The target is an ArsR family transcriptional regulator.

Target sequence: MTDDEDQEVLALLDDEYARRILIAASEEPMSVDRLTERCDASPPTIYRRIERLADQGFLDEYQELDPDGHHYKTYSTRLERVAIEIAEGSMEMDVYRRDEDPADRFTRLFEDL

Starting binder: FRLSVDIEFEPGRLTLYYHYSSGGRYRRRVAVIAADGDADADDADEAEAIFAAPIRFLRSYLS

In silico complex, binder last:
Amino acid sequence: MTDDEDQEVLALLDDEYARRILIAASEEPMSVDRLTERCDASPPTIYRRIERLADQGFLDEYQELDPDGHHYKTYSTRLERVAIEIAEGSMEMDVYRRDEDPADRFTRLFEDL
Amino acid sequence: FRLSVDIEFEPGRLTLYYHYSSGGRYRRRVAVIAADGDADADDADEAEAIFAAPIRFLRSYLS
């Protein structure tokens, strides 16, 4: 709705690592370790993109348990479509996400981190 | 002047369509970017360029 929100969406779409994360995590849920290998990037670099993508509601986060009993997170792409139109001197952006469970929406909007 | 950009996310790939029209001129482009990069390197480079152009234009339009 705001220009700042539209700017962030466009910045993420222009970001090569953000695009790679969205594509890979749409195929199957991905851990940061797997994403780091695919992007040949440091884990902090990947975490920063995941944070921005999650803030926009473009990723779902899951808690996993490995065979050794350690917890780790995976991410799945929630973003389905972005439609942008310029007509009559104005720009409109519509972002389509997979339906979010009301409980997940509440947690995302109000969770203290 | 009219510009339409549509980006669809599917398992393991994204597809960008854009088209514009102005004074009778019309252009339409399609780019597909997939996980694992199974296309030719030249095709992958072209798809990235087609994808980037409308996005960068839109960013400048907002600024």
């Amino acid at each position: 709705m705001t220009d700042d929100e539209d700017q962030e969406v466009l910045a993420l779409l222009d970001d090569e690592y953000a695009r790679r994360i969205l594509i890979a995590a749409s195929e199957e849920p991905m851990s940061v370790d797997r994403l780091t290998e695919r992007c040949d990037a440091s884990p902090p670099t990947i975490y920063r993109r995941i944070e921005r993508l999650a803030d926009q509601g473009f990723l779902d986060e899951y808690q996993e348990l490995d065979p050794d009993g350690h917890h780790y997170k995976t991410y799945s792409t929630r973003l389905e479509r972005v439609a942008i139109e310029i007509a009559e001197g104005s720009m409109e952006m519509d972002v389509y996400r997979r339906d979010e469970d009301p409980a997940d929406r509440f947690t995302r909007l109000f969770e203290d981190l | 002047f009219r510009l339409s950009v549509d980006i669809e996310f599917e398992p393991g790939r994204l597809t960008l369509y854009y088209h514009y029209s102005s004074g009778g001129r019309y252009r339409r482009r399609v780019a597909v970017i997939a996980a694992d990069g199974d296309a030719d390197a030249d095709d992958a480079d072209e798809a990235e360029a087609i994808f980037a152009a409308p996005i960068r234009f839109l960013r400048s339009y907002l600024s």

Every structure and every change in binding described here is a computed prediction, and none is a measurement.

## Mutant 1

Problem: True or false: relative to the starting binder, R59Q would favor binding.

Solution: False; predicted binding is about the same. On the binder's helix, Arg59 contacts target Leu10 and Ala11 and forms a salt bridge with Asp14. Glutamine keeps only the Leu10 contact, so the bridge seems dispensable. The starting binder remains the running best.

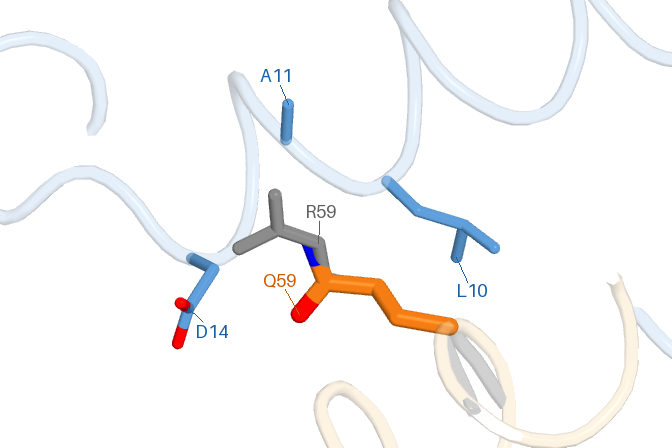
R59Q beside target Leu10, Ala11 and Asp14, with the old side chain gray, the new one orange and target residues blue. Throughout, dashed lines are the polar contacts of just the one model drawn; the text counts only contacts that most of the models share.

## Mutant 2

Problem: Does F1L+L58F improve recognition of the target?

Solution: No, predicted recognition worsens. At the binder's N-terminus, leucine only grazes target Ile86, which phenylalanine rests against. Helix residue Phe58 retains leucine's partners, but binder Leu3 and Ile7 lose hydrophobic contacts. Either replacement could be responsible.

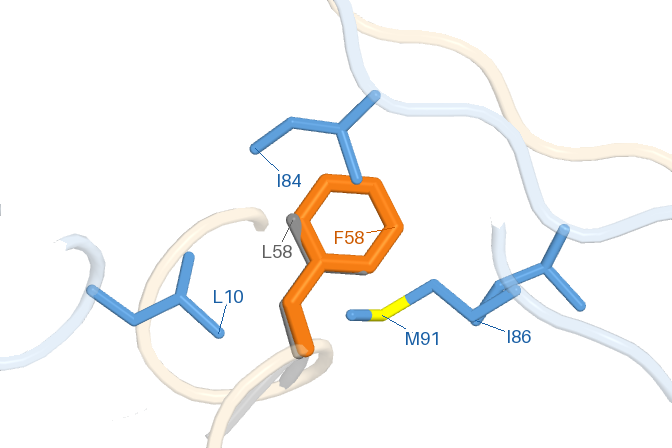
L58F among target Leu10, Ile84, Ile86 and Met91.

## Mutant 3

Problem: Predict the consequence of L3D+R59G for target engagement.

Solution: Weaker engagement is expected. In the binder's first strand, Asp3 keeps the backbone hydrogen bond to target Ile86 but loses leucine's nonpolar packing. Gly59 gives up the bridge to target Asp14 and may loosen the helix. Both could contribute.

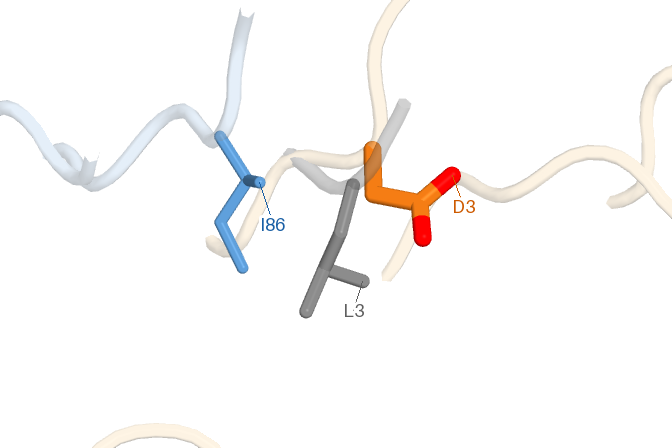
L3D next to target Ile86.

## Mutant 4

Problem: Comment on whether F1M+S4F favors or disfavors binding.

Solution: It favors binding in the model and becomes the running best. Met1 preserves the terminal contact with target Ile86, while first-strand Phe4 lies against target Glu85, which serine hardly reaches. Binder Glu8 also gains contact with target Arg81. The added surface may help, though neither replacement is tested alone.

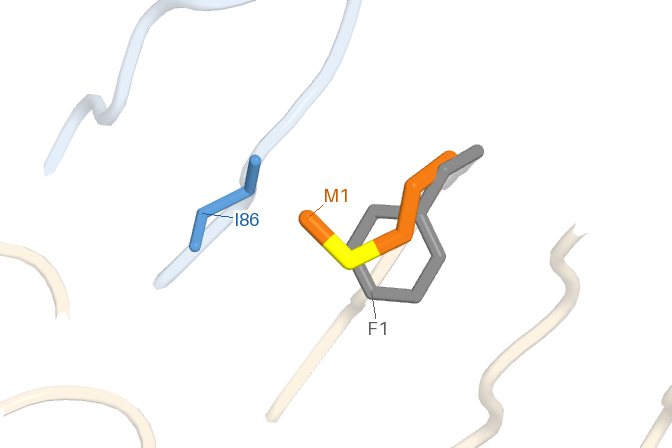
F1M beside target Ile86.

## Mutant 5

Problem: True or false: relative to the running best, R2G+D36P would favor binding.

Solution: False; computed binding hardly changes, and neither replacement is kept. Binder strand position 2 only skims the target with either residue, and loop residue Pro36 just brushes target Arg38, where aspartate has no stable contact. Both sites appear peripheral.

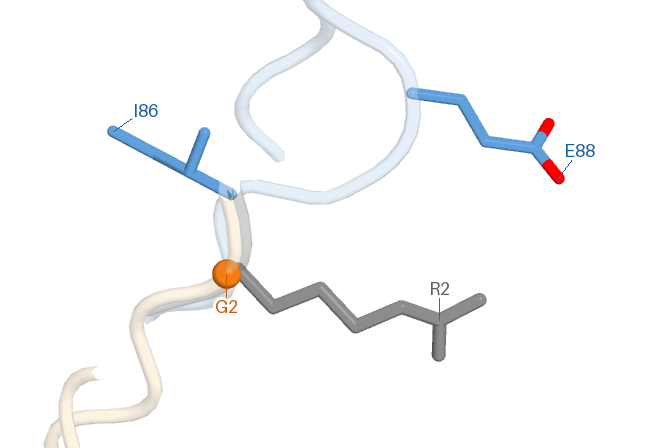
R2G near target Ile86 and Glu88.

## Mutant 6

Problem: Does L14F+A34G confer improved recognition?

Solution: No; predicted recognition is essentially unaffected. In the binder's second strand, Phe14 reaches beyond target Ile23 to Leu22 and Ser26, but binder Phe9 and Glu10 lose their respective contacts with those two. Gains and losses may cancel. Third-strand position 34 still only grazes Ile23.

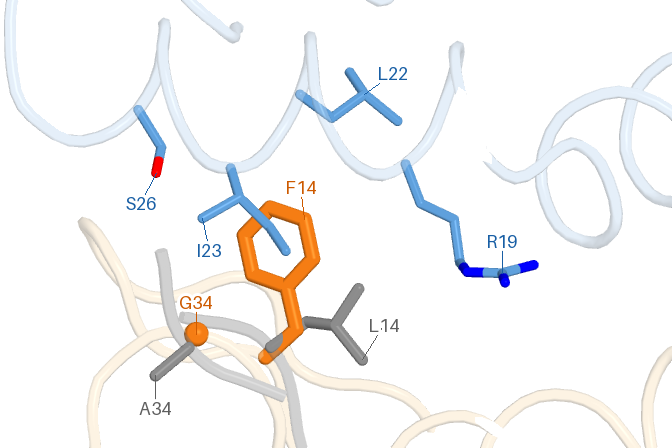
L14F+A34G with target Arg19, Leu22, Ile23 and Ser26.

## Mutant 7

Problem: Predict how R2L+Y61W affects engagement.

Solution: Little change is expected. On the binder's helix, Trp61 still covers target Ile86 and Met91, and trades tyrosine's hydrogen bond to the Gly89 backbone for packing. Either aromatic ring seems to serve. Binder position 2 stays marginal.

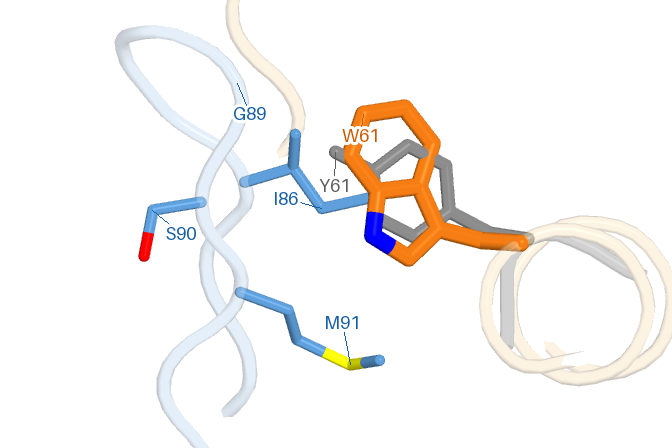
Y61W beside target Ile86, Gly89, Ser90 and Met91.

## Mutant 8

Problem: Comment on whether I33Q+R59E favors or disfavors binding.

Solution: It strongly disfavors predicted binding. Third-strand Gln33 keeps contact with target Ile23 and adds a hydrogen bond to Arg19. Glu59 puts a negative charge beside target Asp14, formerly a salt-bridge partner. Since neutral Gln59 is tolerated, repulsion is a plausible cause, although I33Q may contribute.

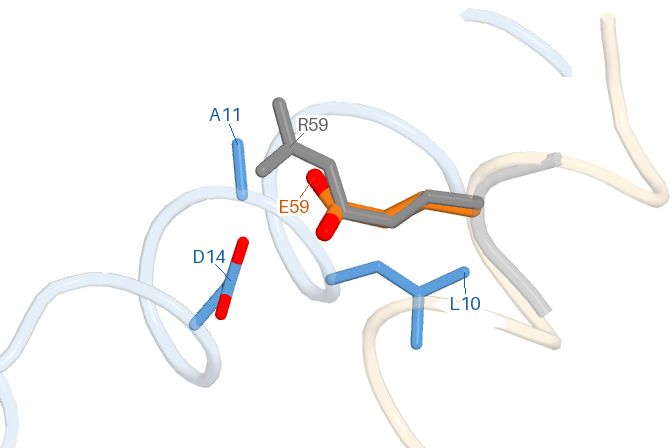
R59E facing target Leu10, Ala11 and Asp14.

## Mutant 9

Problem: True or false: L58D would favor binding.

Solution: False; predicted binding is far worse. Binder Leu58 nestles among target Leu10, Ile84 and Ile86, where burying a charge is probably costly. The mutant cannot be placed reliably on the target, so its contacts are unknown.

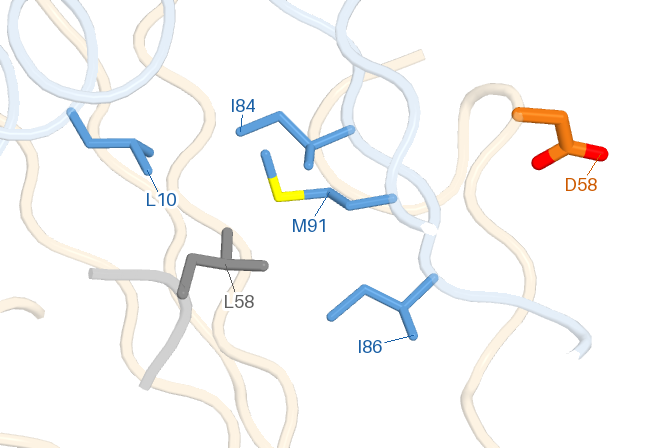
L58D, laid onto the running best's pose, with target Leu10, Ile84, Ile86 and Met91.

## Mutant 10

Problem: Does L3F improve recognition?

Solution: No, modelled recognition worsens sharply. Phenylalanine keeps both the backbone hydrogen bond and the packing that leucine makes with target Ile86, so the contacts do not explain the loss.

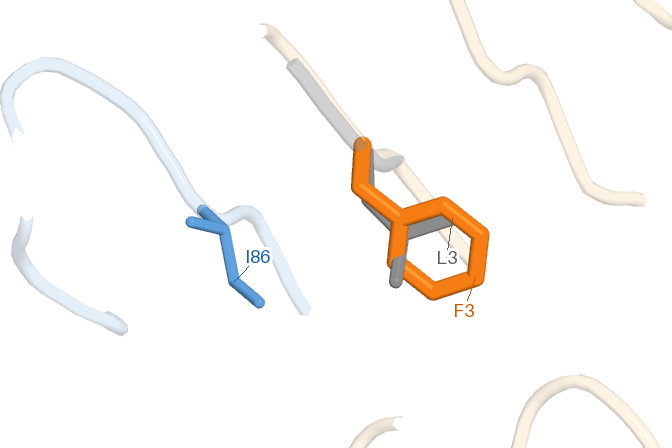
L3F next to target Ile86.

## Mutant 11

Problem: Predict the consequence of L3K for engagement.

Solution: Much weaker engagement is expected. Lysine retains the backbone bond to target Ile86, but neither it nor binder Met1 now packs there. A new salt bridge from binder Arg2 to target Glu85 apparently cannot compensate. Together with L3F, this suggests that leucine's shape matters as well as its hydrophobicity.

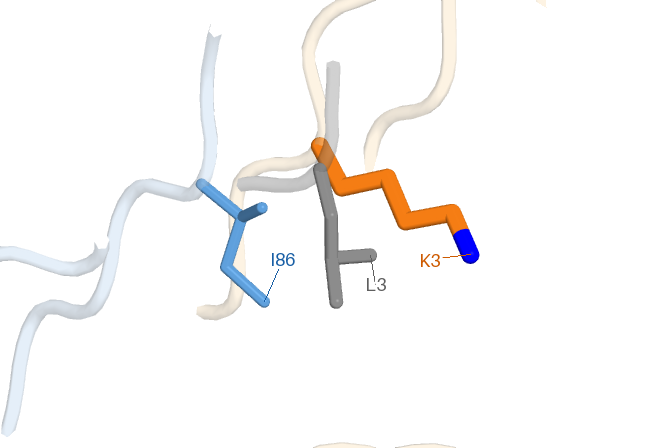
L3K next to target Ile86.

## Mutant 12

Problem: Comment on whether V5T+P11Y favors or disfavors binding.

Solution: It greatly disfavors computed binding. First-strand Thr5 keeps the backbone bond to target Ile84, and loop position 11 still only skims target Ser26 and Glu27. Binder Met1, Ile7 and Phe9 lose contacts while others form, which may reflect a shifted strand. The replacements' effects cannot be separated.

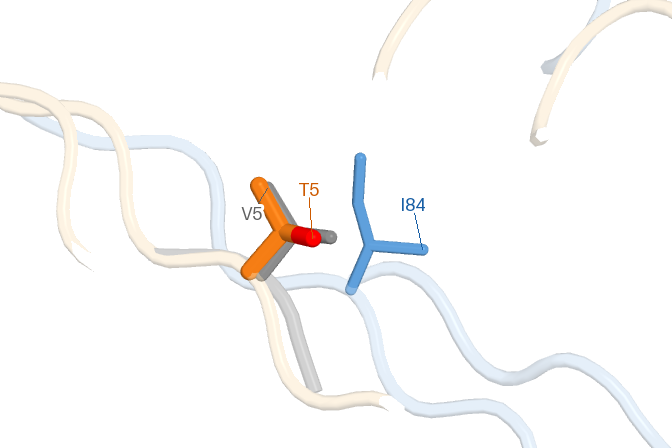
V5T beside target Ile84.

## Mutant 13

Problem: True or false: L3F+F9W would favor binding.

Solution: False; predicted binding falls steeply. First-strand Trp9 keeps its backbone bond to target Glu80 and trades packing there for Leu13 and Val82, while Phe3 still meets target Ile86. L3F alone causes a large predicted loss, so tryptophan's own effect is unclear.

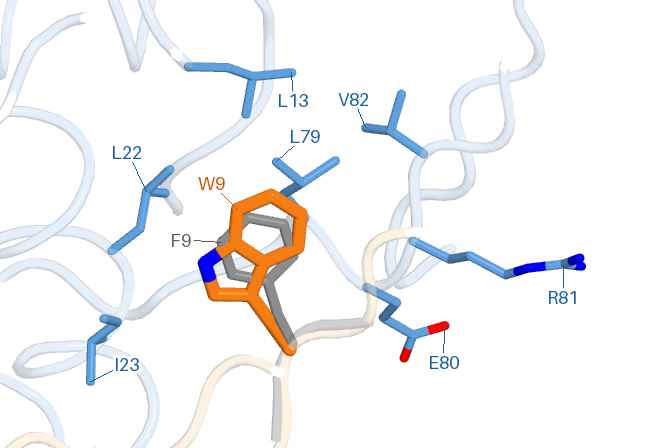
F9W among target Leu13, Leu22, Ile23, Leu79 and Val82.

## Mutant 14

Problem: Does F9Y+L62S confer improved recognition?

Solution: No, recognition is predicted to worsen. Tyr9 retains phenylalanine's contacts. Near the binder helix's end, Ser62 hydrogen-bonds to target Gln7 and still touches Met91, but loses leucine's packing against Asp6, Gln7 and Leu10. That loss, or burial of the tyrosine hydroxyl, could be the cost.

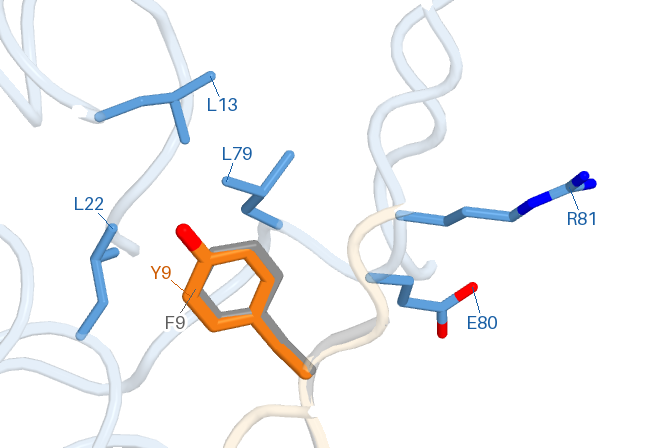
F9Y among target Leu13, Leu22, Leu79, Glu80 and Arg81.

## Mutant 15

Problem: Predict how F51Y affects engagement.

Solution: Stronger engagement is expected, and this mutant becomes the running best. On the binder's helix, Tyr51 keeps phenylalanine's contact with target Arg19 and now also packs against Leu13 and hydrogen-bonds to its backbone. Giving the hydroxyl a partner while preserving the ring's contact plausibly explains the gain.

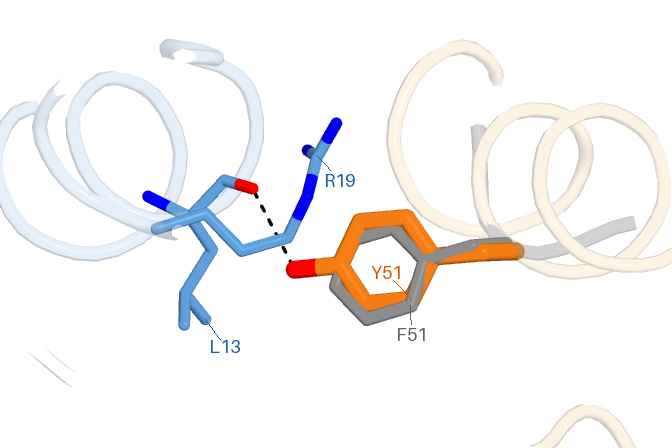
F51Y beside target Leu13 and Arg19.

## Mutant 16

Problem: Comment on whether E8R+A34Y favors or disfavors binding.

Solution: It is predicted to do neither, so the running best stands. First-strand Arg8 lies against target Arg81 as glutamate does, despite the like charge, perhaps because water screens the repulsion. Binder Tyr34, like alanine, scarcely reaches target Ile23.

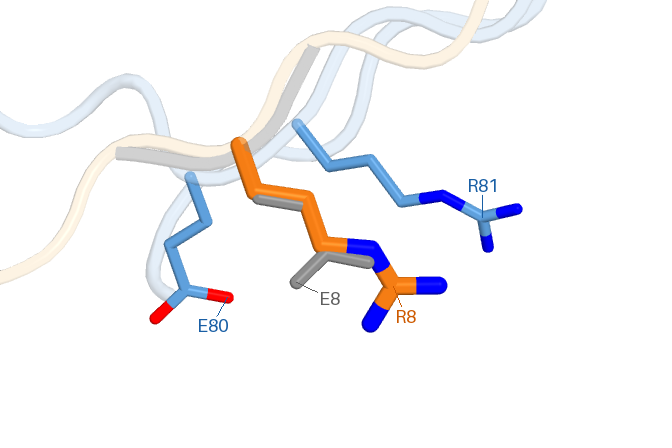
E8R near target Glu80 and Arg81.

## Mutant 17

Problem: True or false: E10R+D45A would favor binding.

Solution: False; modelled binding stays about level. Binder strand position 10 bonds to target Ser26 through its backbone, which arginine does too. Helix position 45 has no lasting target contact before or after.

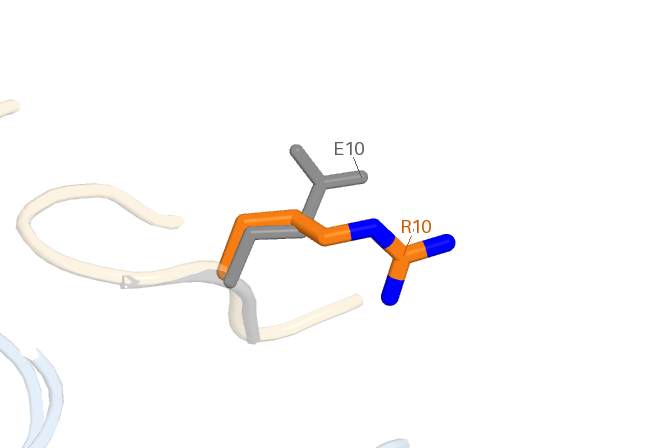
E10R, with no target residue close enough to draw.

## Mutant 18

Problem: Does V5F improve recognition?

Solution: No, predicted recognition is much poorer. Phe5 keeps valine's backbone bond to target Ile84 and even adds packing there, so the contacts offer no clear explanation. The ring may be too bulky for this part of the strand.

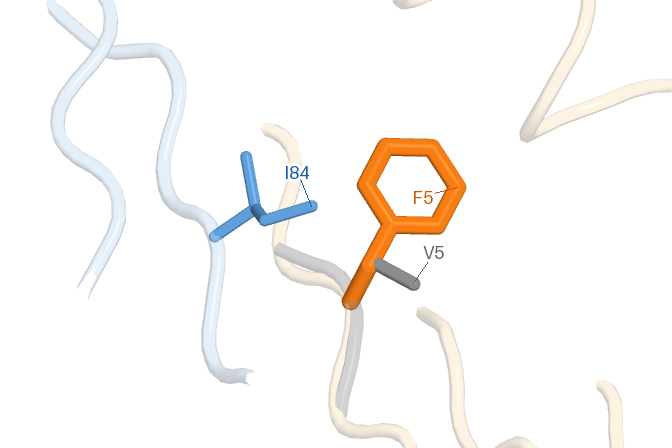
V5F beside target Ile84.

## What the target wants

The best design carries F1M+S4F+F51Y. It is predicted to bind far better than the starting binder, with a confidently modelled interface.

Final binder: MRLFVDIEFEPGRLTLYYHYSSGGRYRRRVAVIAADGDADADDADEAEAIYAAPIRFLRSYLS

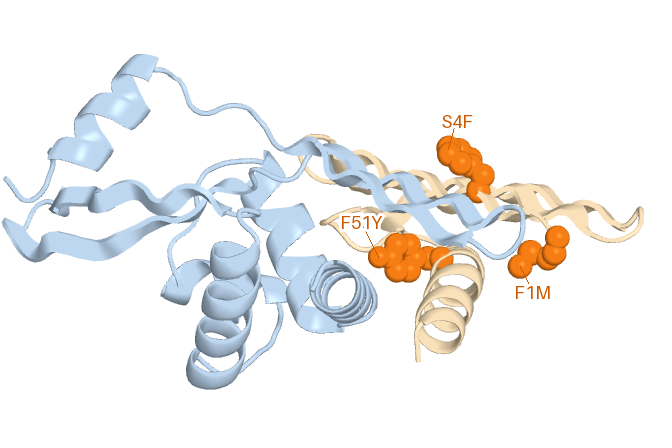
The final complex, with the target pale blue, the binder pale orange and the side chains that differ from the start as orange spheres.

The predictions favor a binder whose first strand pairs with the target's, with binder positions 3, 5, 7 and 9 making backbone hydrogen bonds to target Ile86, Ile84, Val82 and Glu80. Nonpolar side chains accompany this pairing: leucine at 3, compact valine at 5, isoleucine at 7 and phenylalanine at 9. Met1 and Phe4 are favored as a pair.

On the binder's helix, the predictions favor tyrosine at 51 to reach the backbone of target Leu13, leucines at 58 and 62 against target Leu10, and an aromatic ring at 61 over target Ile86 and Met91. Position 59 accepts arginine or glutamine.

The clearest things to avoid are charge at binder positions 3 and 58 and bulky rings at 3 and 5, even when contacts are preserved. Less certainly, because they occur only in double mutants, the predictions also disfavor an acid facing target Asp14 and small polar residues at binder positions 5 and 62.